# A minibinder against methylated-DNA--protein-cysteine methyltransferase

A loop phenylalanine stood out in the binding site on this methylated-DNA--protein-cysteine methyltransferase from Pseudomonadota, offering an aromatic surface beside the target's N-terminal methionine. A 68-residue minibinder was mutated against this site, with each trial built on the best design so far, called the parent. All structures and binding effects were computed, and none was measured.

Target sequence: MPALSMHSPVGDLTLFAEDDAIVALEWGWGSFQDPSPLLLRAKAALDAYFDEDAPLPDDLPLNPHGTAYRQKVWAALRQIPLGETRSYAEIAAVAGGSARAVGGANAANPIPILIPCHRVLGSSGMGGYSGGDGLATKRILLDLEQRIRAR

Starting binder sequence: MSLKLKKITVSESSDKNIRPYKFSFENGDVVYIFYDKKTGKANYLFNGDFSPEEKKEVEKEFFEYLKR

In silico complex, binder last:
């Protein structure tokens, strides 16, 4: 099973793949390394995103495992353009369920950054973020995407 | 509700000390388990909404599975 760790401005990250699709992005350095052409390509895209203010590609194959409902939410998140945001209620209107159920699916996202759960905001502010250093990481990603969009 | 295991899959890694396992649950949740044959320890990647108690249950079930 391919695995590749990398350094980033939001801390160390580890990518995992299965059957030529990315299945996870974990926070921290992984316990082993097993690179593949797909993970090397994903790392190069993330390096460009963080270091060169380049947009992430939309053609990386992702296979997030989870319940059928949560997969609908993650598919809706992938439709949020870089540098834009949506409310939890707006995602619920597309994916079904409630704003609260969308929040649960957001927190359970196995592939953060590449599935852009950071682009979903609460009605009165940032909302939550369970990855990296929490809201600080969400702020870094949102600020970066504003710079990319402004180019 | 209790976890309902659907399937166990064993795969390989280029790191010869690592044996990857996949626990697939009926609800679509998955746990990837990276067993280090040299140290006898496992690392777990929970793809799903697992409580702390459910995580401990999966860890116990994995080591019971290894004894088989």
């Amino acid at each position: 099973m391919p695995a590749l760790s990398m350094h980033s401005p939001v801390g160390d990250l580890t990518l995992f793949a299965e059957d030529d699709a990315i299945v996870a992005l974990e926070w921290g350095w992984g316990s082993f390394q097993d690179p593949s052409p797909l993970l090397l390509r994903a790392k190069a895209a993330l390096d460009a995103y963080f270091d060169e203010d380049a947009p992430l590609p939309d053609d990386l194959p992702l296979n997030p495992h989870g319940t059928a409902y949560r997969q609908k939410v993650w598919a809706a998140l992938r439709q949020i353009p870089l540098g834009e945001t949506r409310s939890y209620a707006e995602i619920a209107a597309v994916a079904g369920g409630s704003a609260r159920a969308v929040g649960g699916a957001n927190a359970a996202n196995p592939i953060p950054i590449l599935i852009p759960c950071h682009r979903v905001l609460g009605s009165s502010g940032m909302g939550g973020y369970s990855g990296g250093d929490g809201l600080a990481t969400k702020r870094i990603l949102l600020d970066l995407e504003q710079r990319i969009r402004a180019r | 509700m209790s976890l309902k295991l659907k399937k166990i899959t064993v795969s390989e890694s280029s790191d010869k000390n690592i044996r990857p396992y996949k626990f697939s649950f009926e609800n679509g949740d998955v746990v990837y388990i990276f067993y280090d044959k040299k140290t006898g320890k496992a690392n777990y990647l929970f793809n799903g909404d697992f409580s702390p108690e459910e995580k401990k249950e999966v860890e116990k079930e994995f080591f019971e599975y290894l004894k088989r």

That phenylalanine was target Phe32, met in the starting model by binder Ile18 and Phe34. Binder Tyr32 and Leu45 lay against the target's strands. On one flank a binder loop hydrogen-bonded to target Asp34, and on the other the binder reached target His65 through Arg70. All mutations below refer to the binder.

## The polar rim

In trial 1, the predicted interface for Ser14Asn/Asn27Asp/Asn47Gln was about equal to the parent's. Asn14 kept the loop's hydrogen bonds to target Asp34 and added packing there. On strand 4, Gln47 still bonded to the backbone of target Val23 and also reached Pro110. However, Asp27 loosened its loop's contact with target Thr67, and binder Asp49 stopped packing on target Arg70. Gains and losses may have cancelled, and the parent stayed.

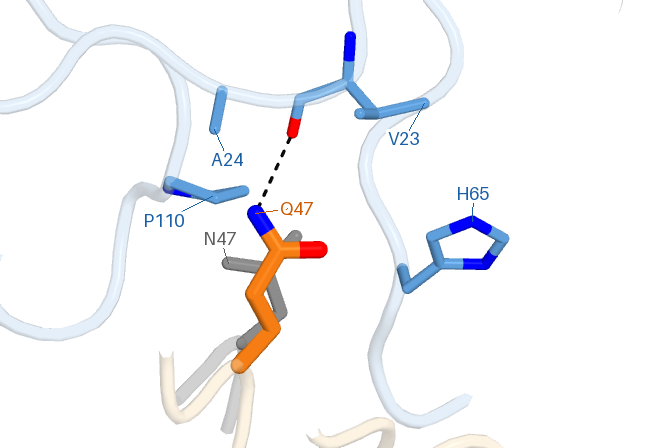
Asn47Gln near target Val23, His65 and Pro110, with the old side chain in gray, the new one in orange and target residues in blue. Only one of the repeated predictions is pictured each time, with dashes for its possible hydrogen bonds; the text goes by what most predictions agree on, which may be fewer bonds.

## The sheet face and adjoining loops

In trial 2, Tyr32Trp/Phe34Met was predicted to make a far poorer binder, with no reliable pose. Both positions lay on strand 3. Binder Tyr32 had packed against target Met1, Glu18, Val23 and His65 while hydrogen-bonding to Glu18 and His65, and Phe34 had covered target Met1, Phe16 and Phe32. Tryptophan lacks the hydroxyl and methionine the flat ring, so either change could have spoiled the fit.

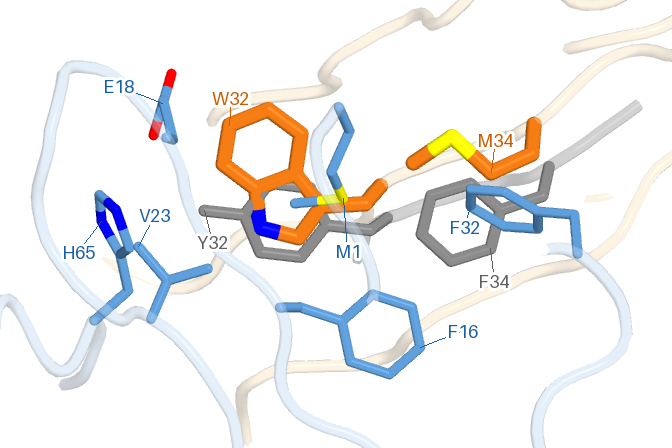
Tyr32Trp and Phe34Met among target Met1, Phe16, Glu18, Phe32 and His65.

The modelled interaction suffered greatly with Asp29Asn/Phe34Trp/Leu45Tyr in trial 3, and the binder could not be placed with confidence. Asp29, on strand 3, had only grazed target Gly66 and Thr67, whereas Leu45, on strand 4, had rested on target Phe16, Ala24 and Glu26. Enlarging both central side chains may have crowded the surface around target Phe16.

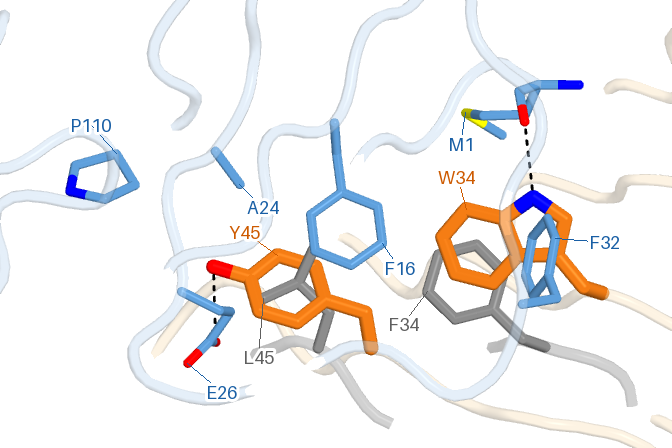
Phe34Trp and Leu45Tyr beside target Phe16, Ala24, Glu26 and Phe32.

Trial 4, Glu12Ile/Ile18Leu, gave a predicted interface far worse than the parent's and no dependable pose. Loop residue Glu12 had bonded to target Met1 backbone to backbone, and Ile18, on strand 2, had packed on target Phe32. Both contacts seemed possible with the new residues, so they did not explain the loss.

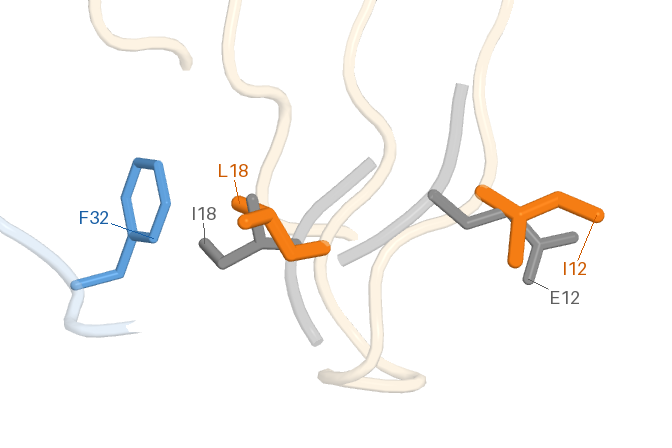
Glu12Ile and Ile18Leu, shown with target Phe32.

Ile18Lys/Leu45Met/Asp49Ser, in trial 5, was expected to bind far more weakly, and its placement was uncertain. Lysine put a charge where isoleucine had met target Phe32, and methionine replaced a compact, branched side chain with a flexible one. Serine could not form the salt bridge that loop residue Asp49 had made with target Arg70. Any of these could have contributed.

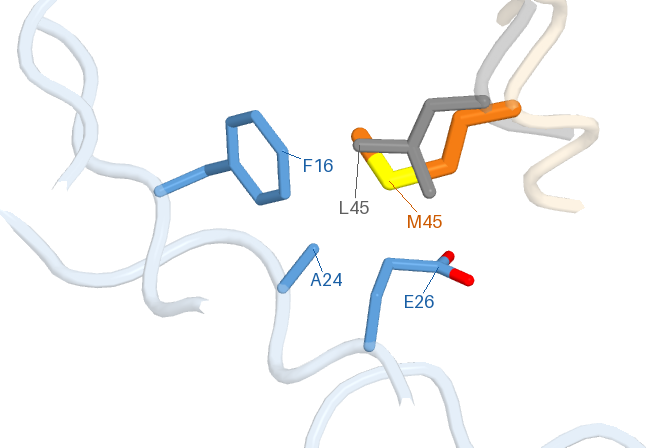
Leu45Met against target Phe16, Ala24 and Glu26.

In trial 6, the computed interaction with the Lys22Ile/Leu45Tyr variant deteriorated sharply, leaving no trustworthy pose. Lys22, on strand 2, had packed against target Glu18 and paired with its charge, which isoleucine cannot do. Tyrosine again brought a large ring to the spot that leucine had filled over target Ala24.

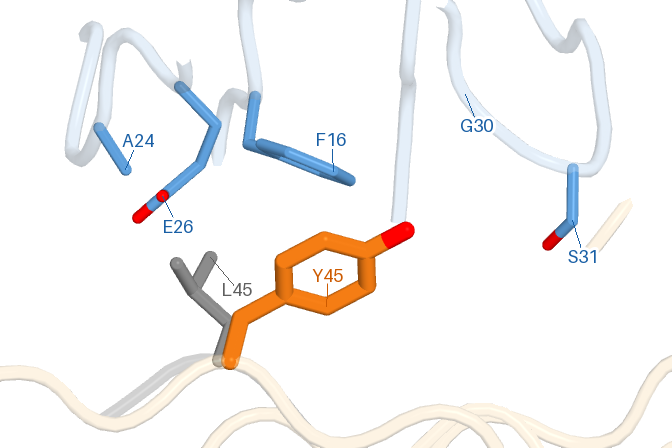
Leu45Tyr near target Phe16, Ala24, Glu26 and Ser31.

The predicted interface for Asp29Glu/Leu45Pro in trial 7 was worse than the parent's. The longer Glu29 packed on target Thr67 and formed a salt bridge with Arg70. Pro45, however, gave up leucine's packing and only brushed target Glu26. Binder Ser13 and Ser14 lost their hydrogen bonds to target Asp34, while new contacts formed with target Phe32 and Gln33. Proline, which fits poorly within strands, was the likelier cause.

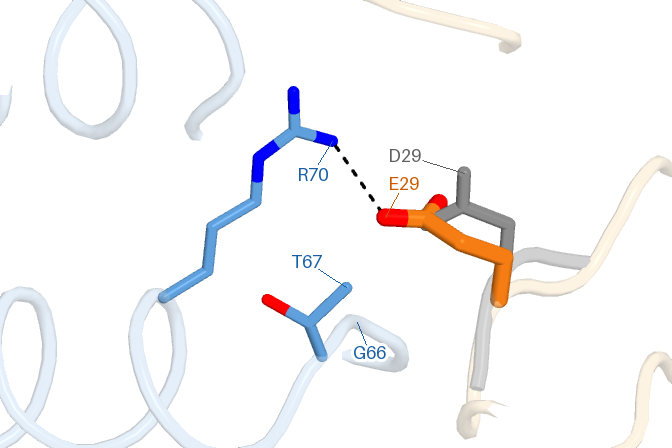
Asp29Glu beside target Gly66, Thr67 and Arg70.

In trial 8, Asp15Glu/Lys22Pro/Asn47Arg was predicted to leave a much poorer binder, without a credible pose. Loop residue Asp15 had made little contact with target Phe32. Pro22 removed the charge that paired with target Glu18 and may have distorted strand 2. Arg47 placed a long, charged side chain where asparagine had bonded to the backbone of target Val23.

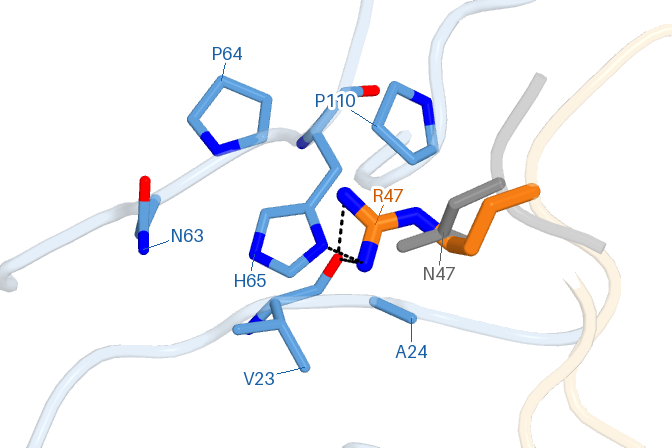
Asn47Arg near target Val23, His65 and Pro110.

## The flanks at target Asp34 and Thr67

The modelled interaction benefited from Ser13Thr/Asp29Glu in trial 9. Thr13 retained serine's hydrogen bond to target Asp34 and added packing on Phe32 and Asp34, plausibly through its extra methyl group. Glu29 packed on target Thr67, which aspartate had hardly reached, though it made no salt bridge with Arg70 this time. Either mutation could have helped, and both were carried into the new parent.

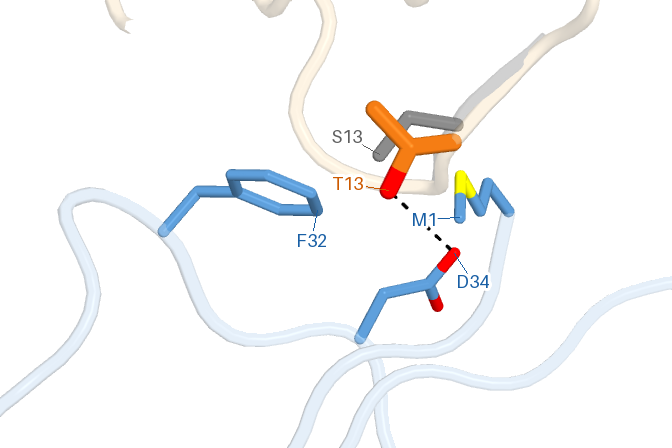
Ser13Thr beside target Met1, Phe32 and Asp34.

For Ser14Pro/Phe34Tyr/Leu45Met in trial 10, the predicted interface fell far below the new parent's, and no pose was convincing. Proline has neither the hydroxyl nor the backbone NH with which serine could bond to target Asp34. Tyr34 added a polar group at the largely nonpolar patch of target Met1, Phe16 and Phe32, while Met45 altered the packing next to it.

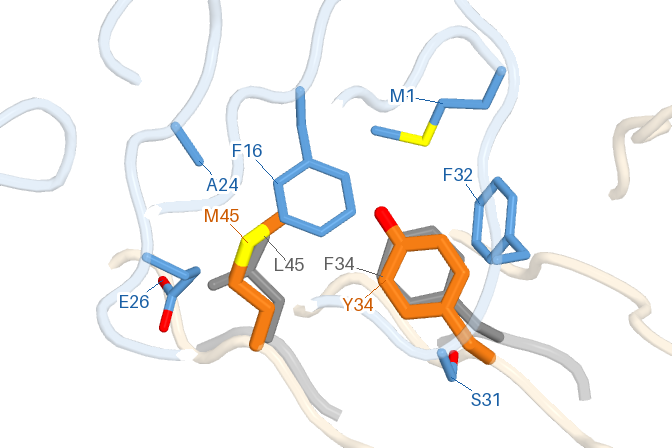
Phe34Tyr and Leu45Met among target Met1, Phe16, Ala24, Glu26 and Phe32.

In trial 11, Glu29Ala/Asp49Asn was predicted to make a far weaker binder. Ala29 lost the packing on target Thr67. Asn49 still packed on target Arg70, but a neutral hydrogen bond replaced the salt bridge. Two acidic groups had left the neighborhood of this arginine at once, which suggested that charge complementarity mattered on this flank.

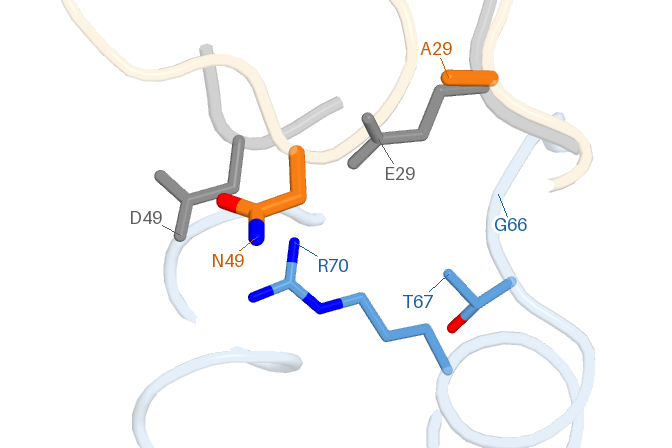
Asp49Asn and Glu29Ala near target Gly66, Thr67 and Arg70.

The computed interaction suffered badly with Glu29Ser/Phe34Tyr in trial 12, and the binding mode became uncertain. Serine was probably too short to reach target Thr67 as glutamate had. Tyrosine's hydroxyl may again have been hard to accommodate among target Met1, Phe16 and Phe32.

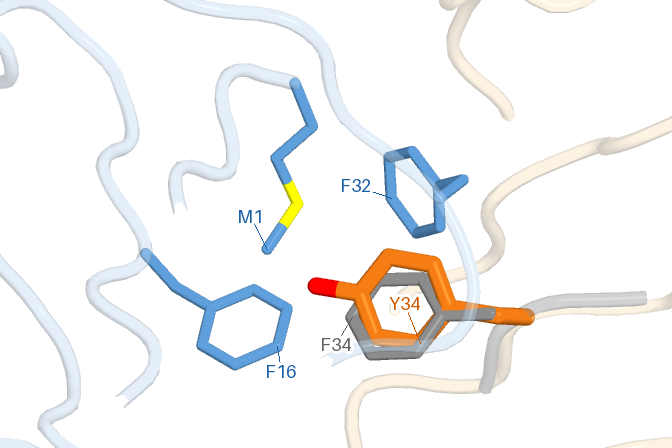
Phe34Tyr against target Met1, Phe16 and Phe32.

In trial 13, the predicted interface for Ser14Asn/Lys41Glu roughly matched the parent's. Asn14 preserved the hydrogen bonds to target Asp34, and its added packing brought no evident gain. Position 41, on strand 4, made no lasting contact with the target with either charge. The parent was retained.

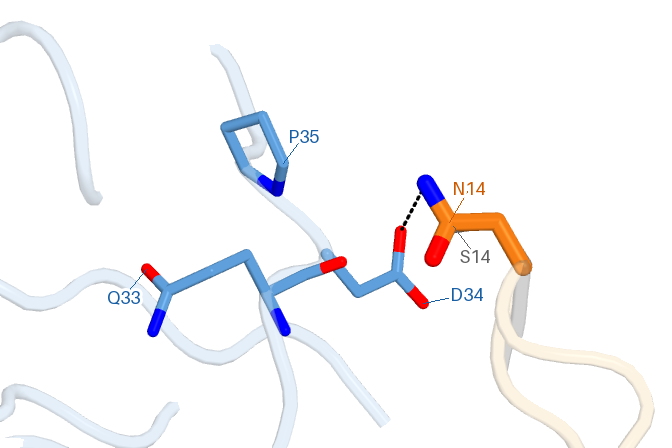
Ser14Asn beside target Gln33, Asp34 and Pro35.

## Strand 4 and its surroundings

Trial 14, Lys22His/Asn43Leu/Leu45Met, was expected to leave a far poorer binder. His22 made a hydrogen bond to target Glu18 in place of lysine's salt bridge and packing. On strand 4, Leu43 could not reproduce the hydrogen bond to target Ser31 that asparagine had made in the starting design. Binder Thr13 also lost its hold on target Asp34. Met45 touched the same target residues as leucine, so the lost polar contacts offered the readier explanation.

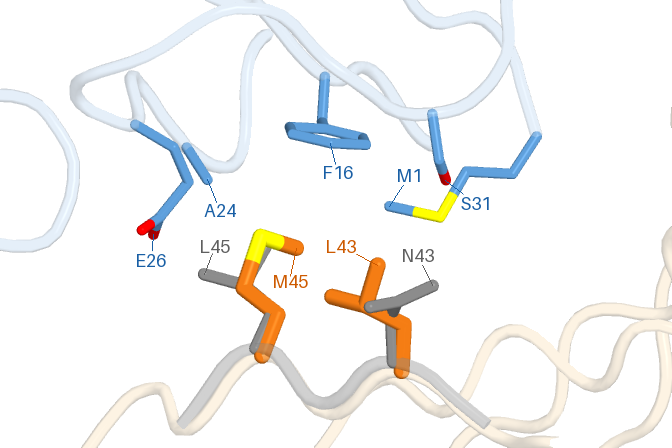
Leu45Met and Asn43Leu near target Phe16, Ala24, Glu26 and Ser31.

With Phe34Tyr/Asn47Lys in trial 15, the modelled interaction worsened greatly and no reliable pose emerged. Lysine replaced the amide that had bonded to the backbone of target Val23 with a positive charge. Tyr34 had now appeared with three different sets of companion mutations and lost the pose each time, which cast suspicion on its hydroxyl without isolating it.

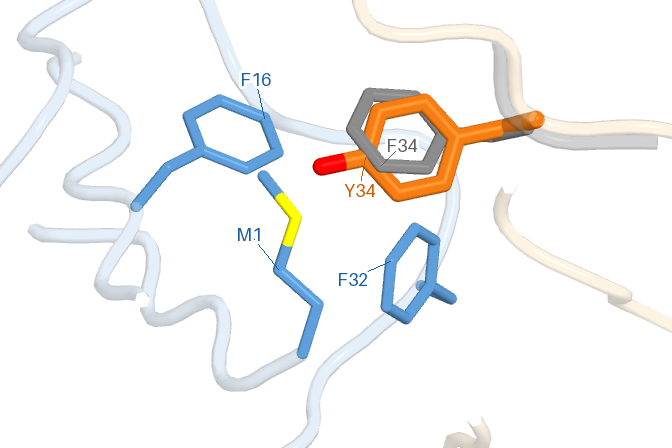
Phe34Tyr with target Met1, Phe16 and Phe32.

The predicted interface for Tyr32Arg/Phe34His/Leu45Phe in trial 16 was far worse than the parent's, again without a dependable pose. Arg32 might have paired with target Glu18, but it removed the ring that had packed on target Met1, Val23 and His65. His34 was smaller and more polar than phenylalanine, and Phe45 bulkier than leucine, so the whole central packing surface had changed.

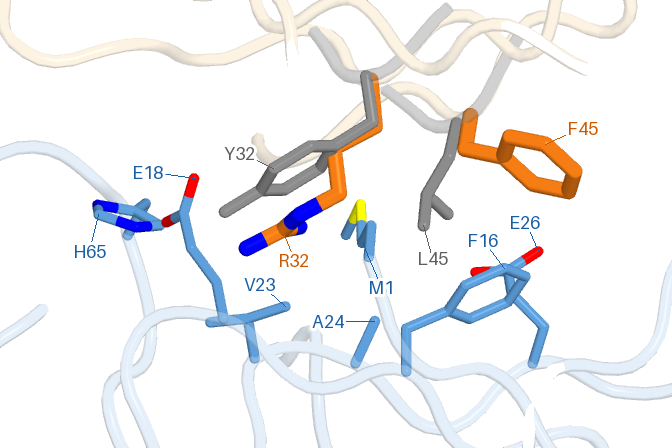
Tyr32Arg and Leu45Phe, laid onto the parent's pose, near target Phe16, Glu18, Val23, Ala24 and His65.

In trial 17, Asn27Asp/Asn47Leu/Val58Ile was predicted to make a better binder. Leu47 traded the hydrogen bond to target Val23 for packing on His65 and Pro110, whose rings plausibly suited a nonpolar partner. Asp27 packed on target Thr67, which Asn27 had only skimmed in this parent, although the same mutation had loosened that contact in trial 1. Ile58, in the binder's helix, made no steady target contact, and binder Asp49 lost its packing on target Arg70. Leu47 offered the clearest explanation but was not tested alone. All three mutations were carried forward.

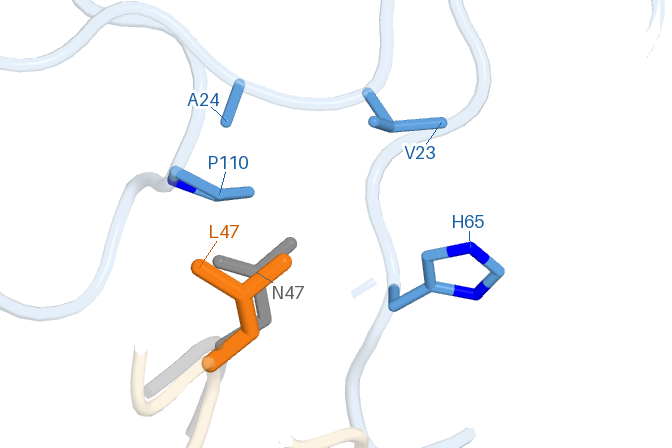
Asn47Leu among target Val23, Ala24, His65 and Pro110.

The computed interaction was essentially unaffected by Ser14Asn/Lys16Pro/Asn43Gln in trial 18. Asn14 packed on target Asp34, kept the backbone hydrogen bond there and gained one to the backbone of Gln33. Gln43 bonded to target Ser31, which Asn43 had scarcely touched in this parent, while loop position 16 stayed out of contact. Perhaps offsetting this, the hydrogen bonds from binder Thr13 and the position 14 side chain to target Asp34 were lost, as was binder Asp27's packing on target Thr67. The parent stayed.

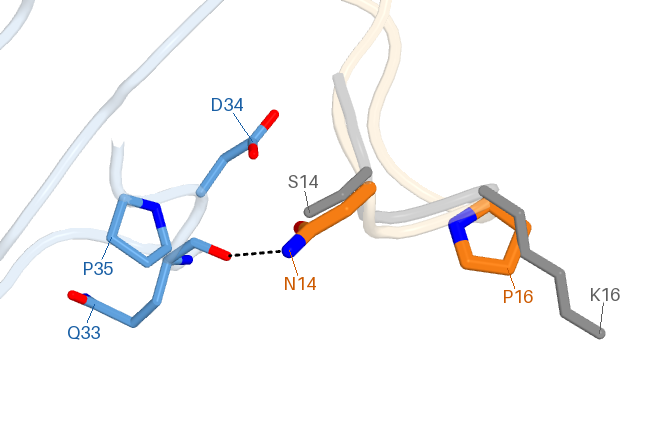
Ser14Asn and Lys16Pro near target Gln33, Asp34 and Pro35.

## The final complex

The best design came from trial 17 and carried Ser13Thr/Asn27Asp/Asp29Glu/Asn47Leu/Val58Ile. It was predicted to bind far better than the starting design, with a confidently modelled interface.

Final binder sequence: MSLKLKKITVSETSDKNIRPYKFSFEDGEVVYIFYDKKTGKANYLFLGDFSPEEKKEIEKEFFEYLKR

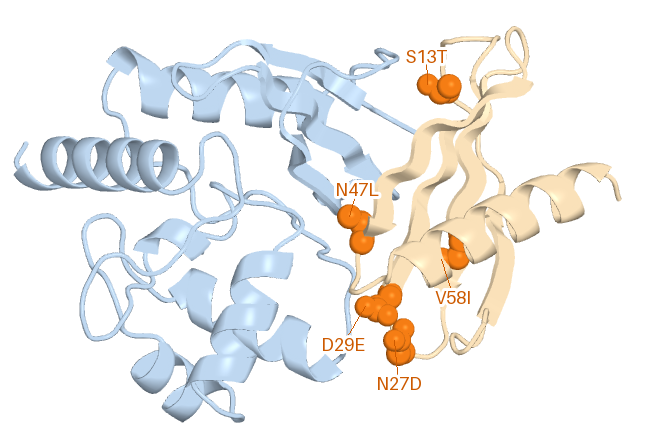
The whole final complex, with the target in pale blue, the binder in pale orange and side chains that differ from the start as orange spheres.

## What the target wants from a binder

The predictions favored keeping the central surface intact. Binder Tyr32 supplied both a ring and hydrogen bonds to target Glu18 and His65. Phe34 gave a nonpolar ring for target Met1, Phe16 and Phe32, with Ile18 also on Phe32, and Leu45 provided compact packing on target Phe16 and Glu26. Every variant altering these positions was predicted to bind worse, although each carried several mutations.

Around this center, the models favored opposite charges, with binder Lys22 facing target Glu18 and Asp49 facing target Arg70. They also favored small hydrogen-bonding residues at binder positions 13 and 14 for target Asp34, with asparagine tolerated at 14. Binder Glu12 and Gly28 added backbone hydrogen bonds to target Met1 and Gly66.

The predicted gains came with added packing at the rim: binder Thr13 on target Phe32, Asp27 and Glu29 on target Thr67, and Leu47 on target His65 and Pro110. With the caveat that no mutation was tested alone, the predictions argued against larger or more polar rings at binder position 34, aromatics at 45, positive charge at 47, alanine or serine at 29, proline in the contacting strands, and the loss of either salt bridge.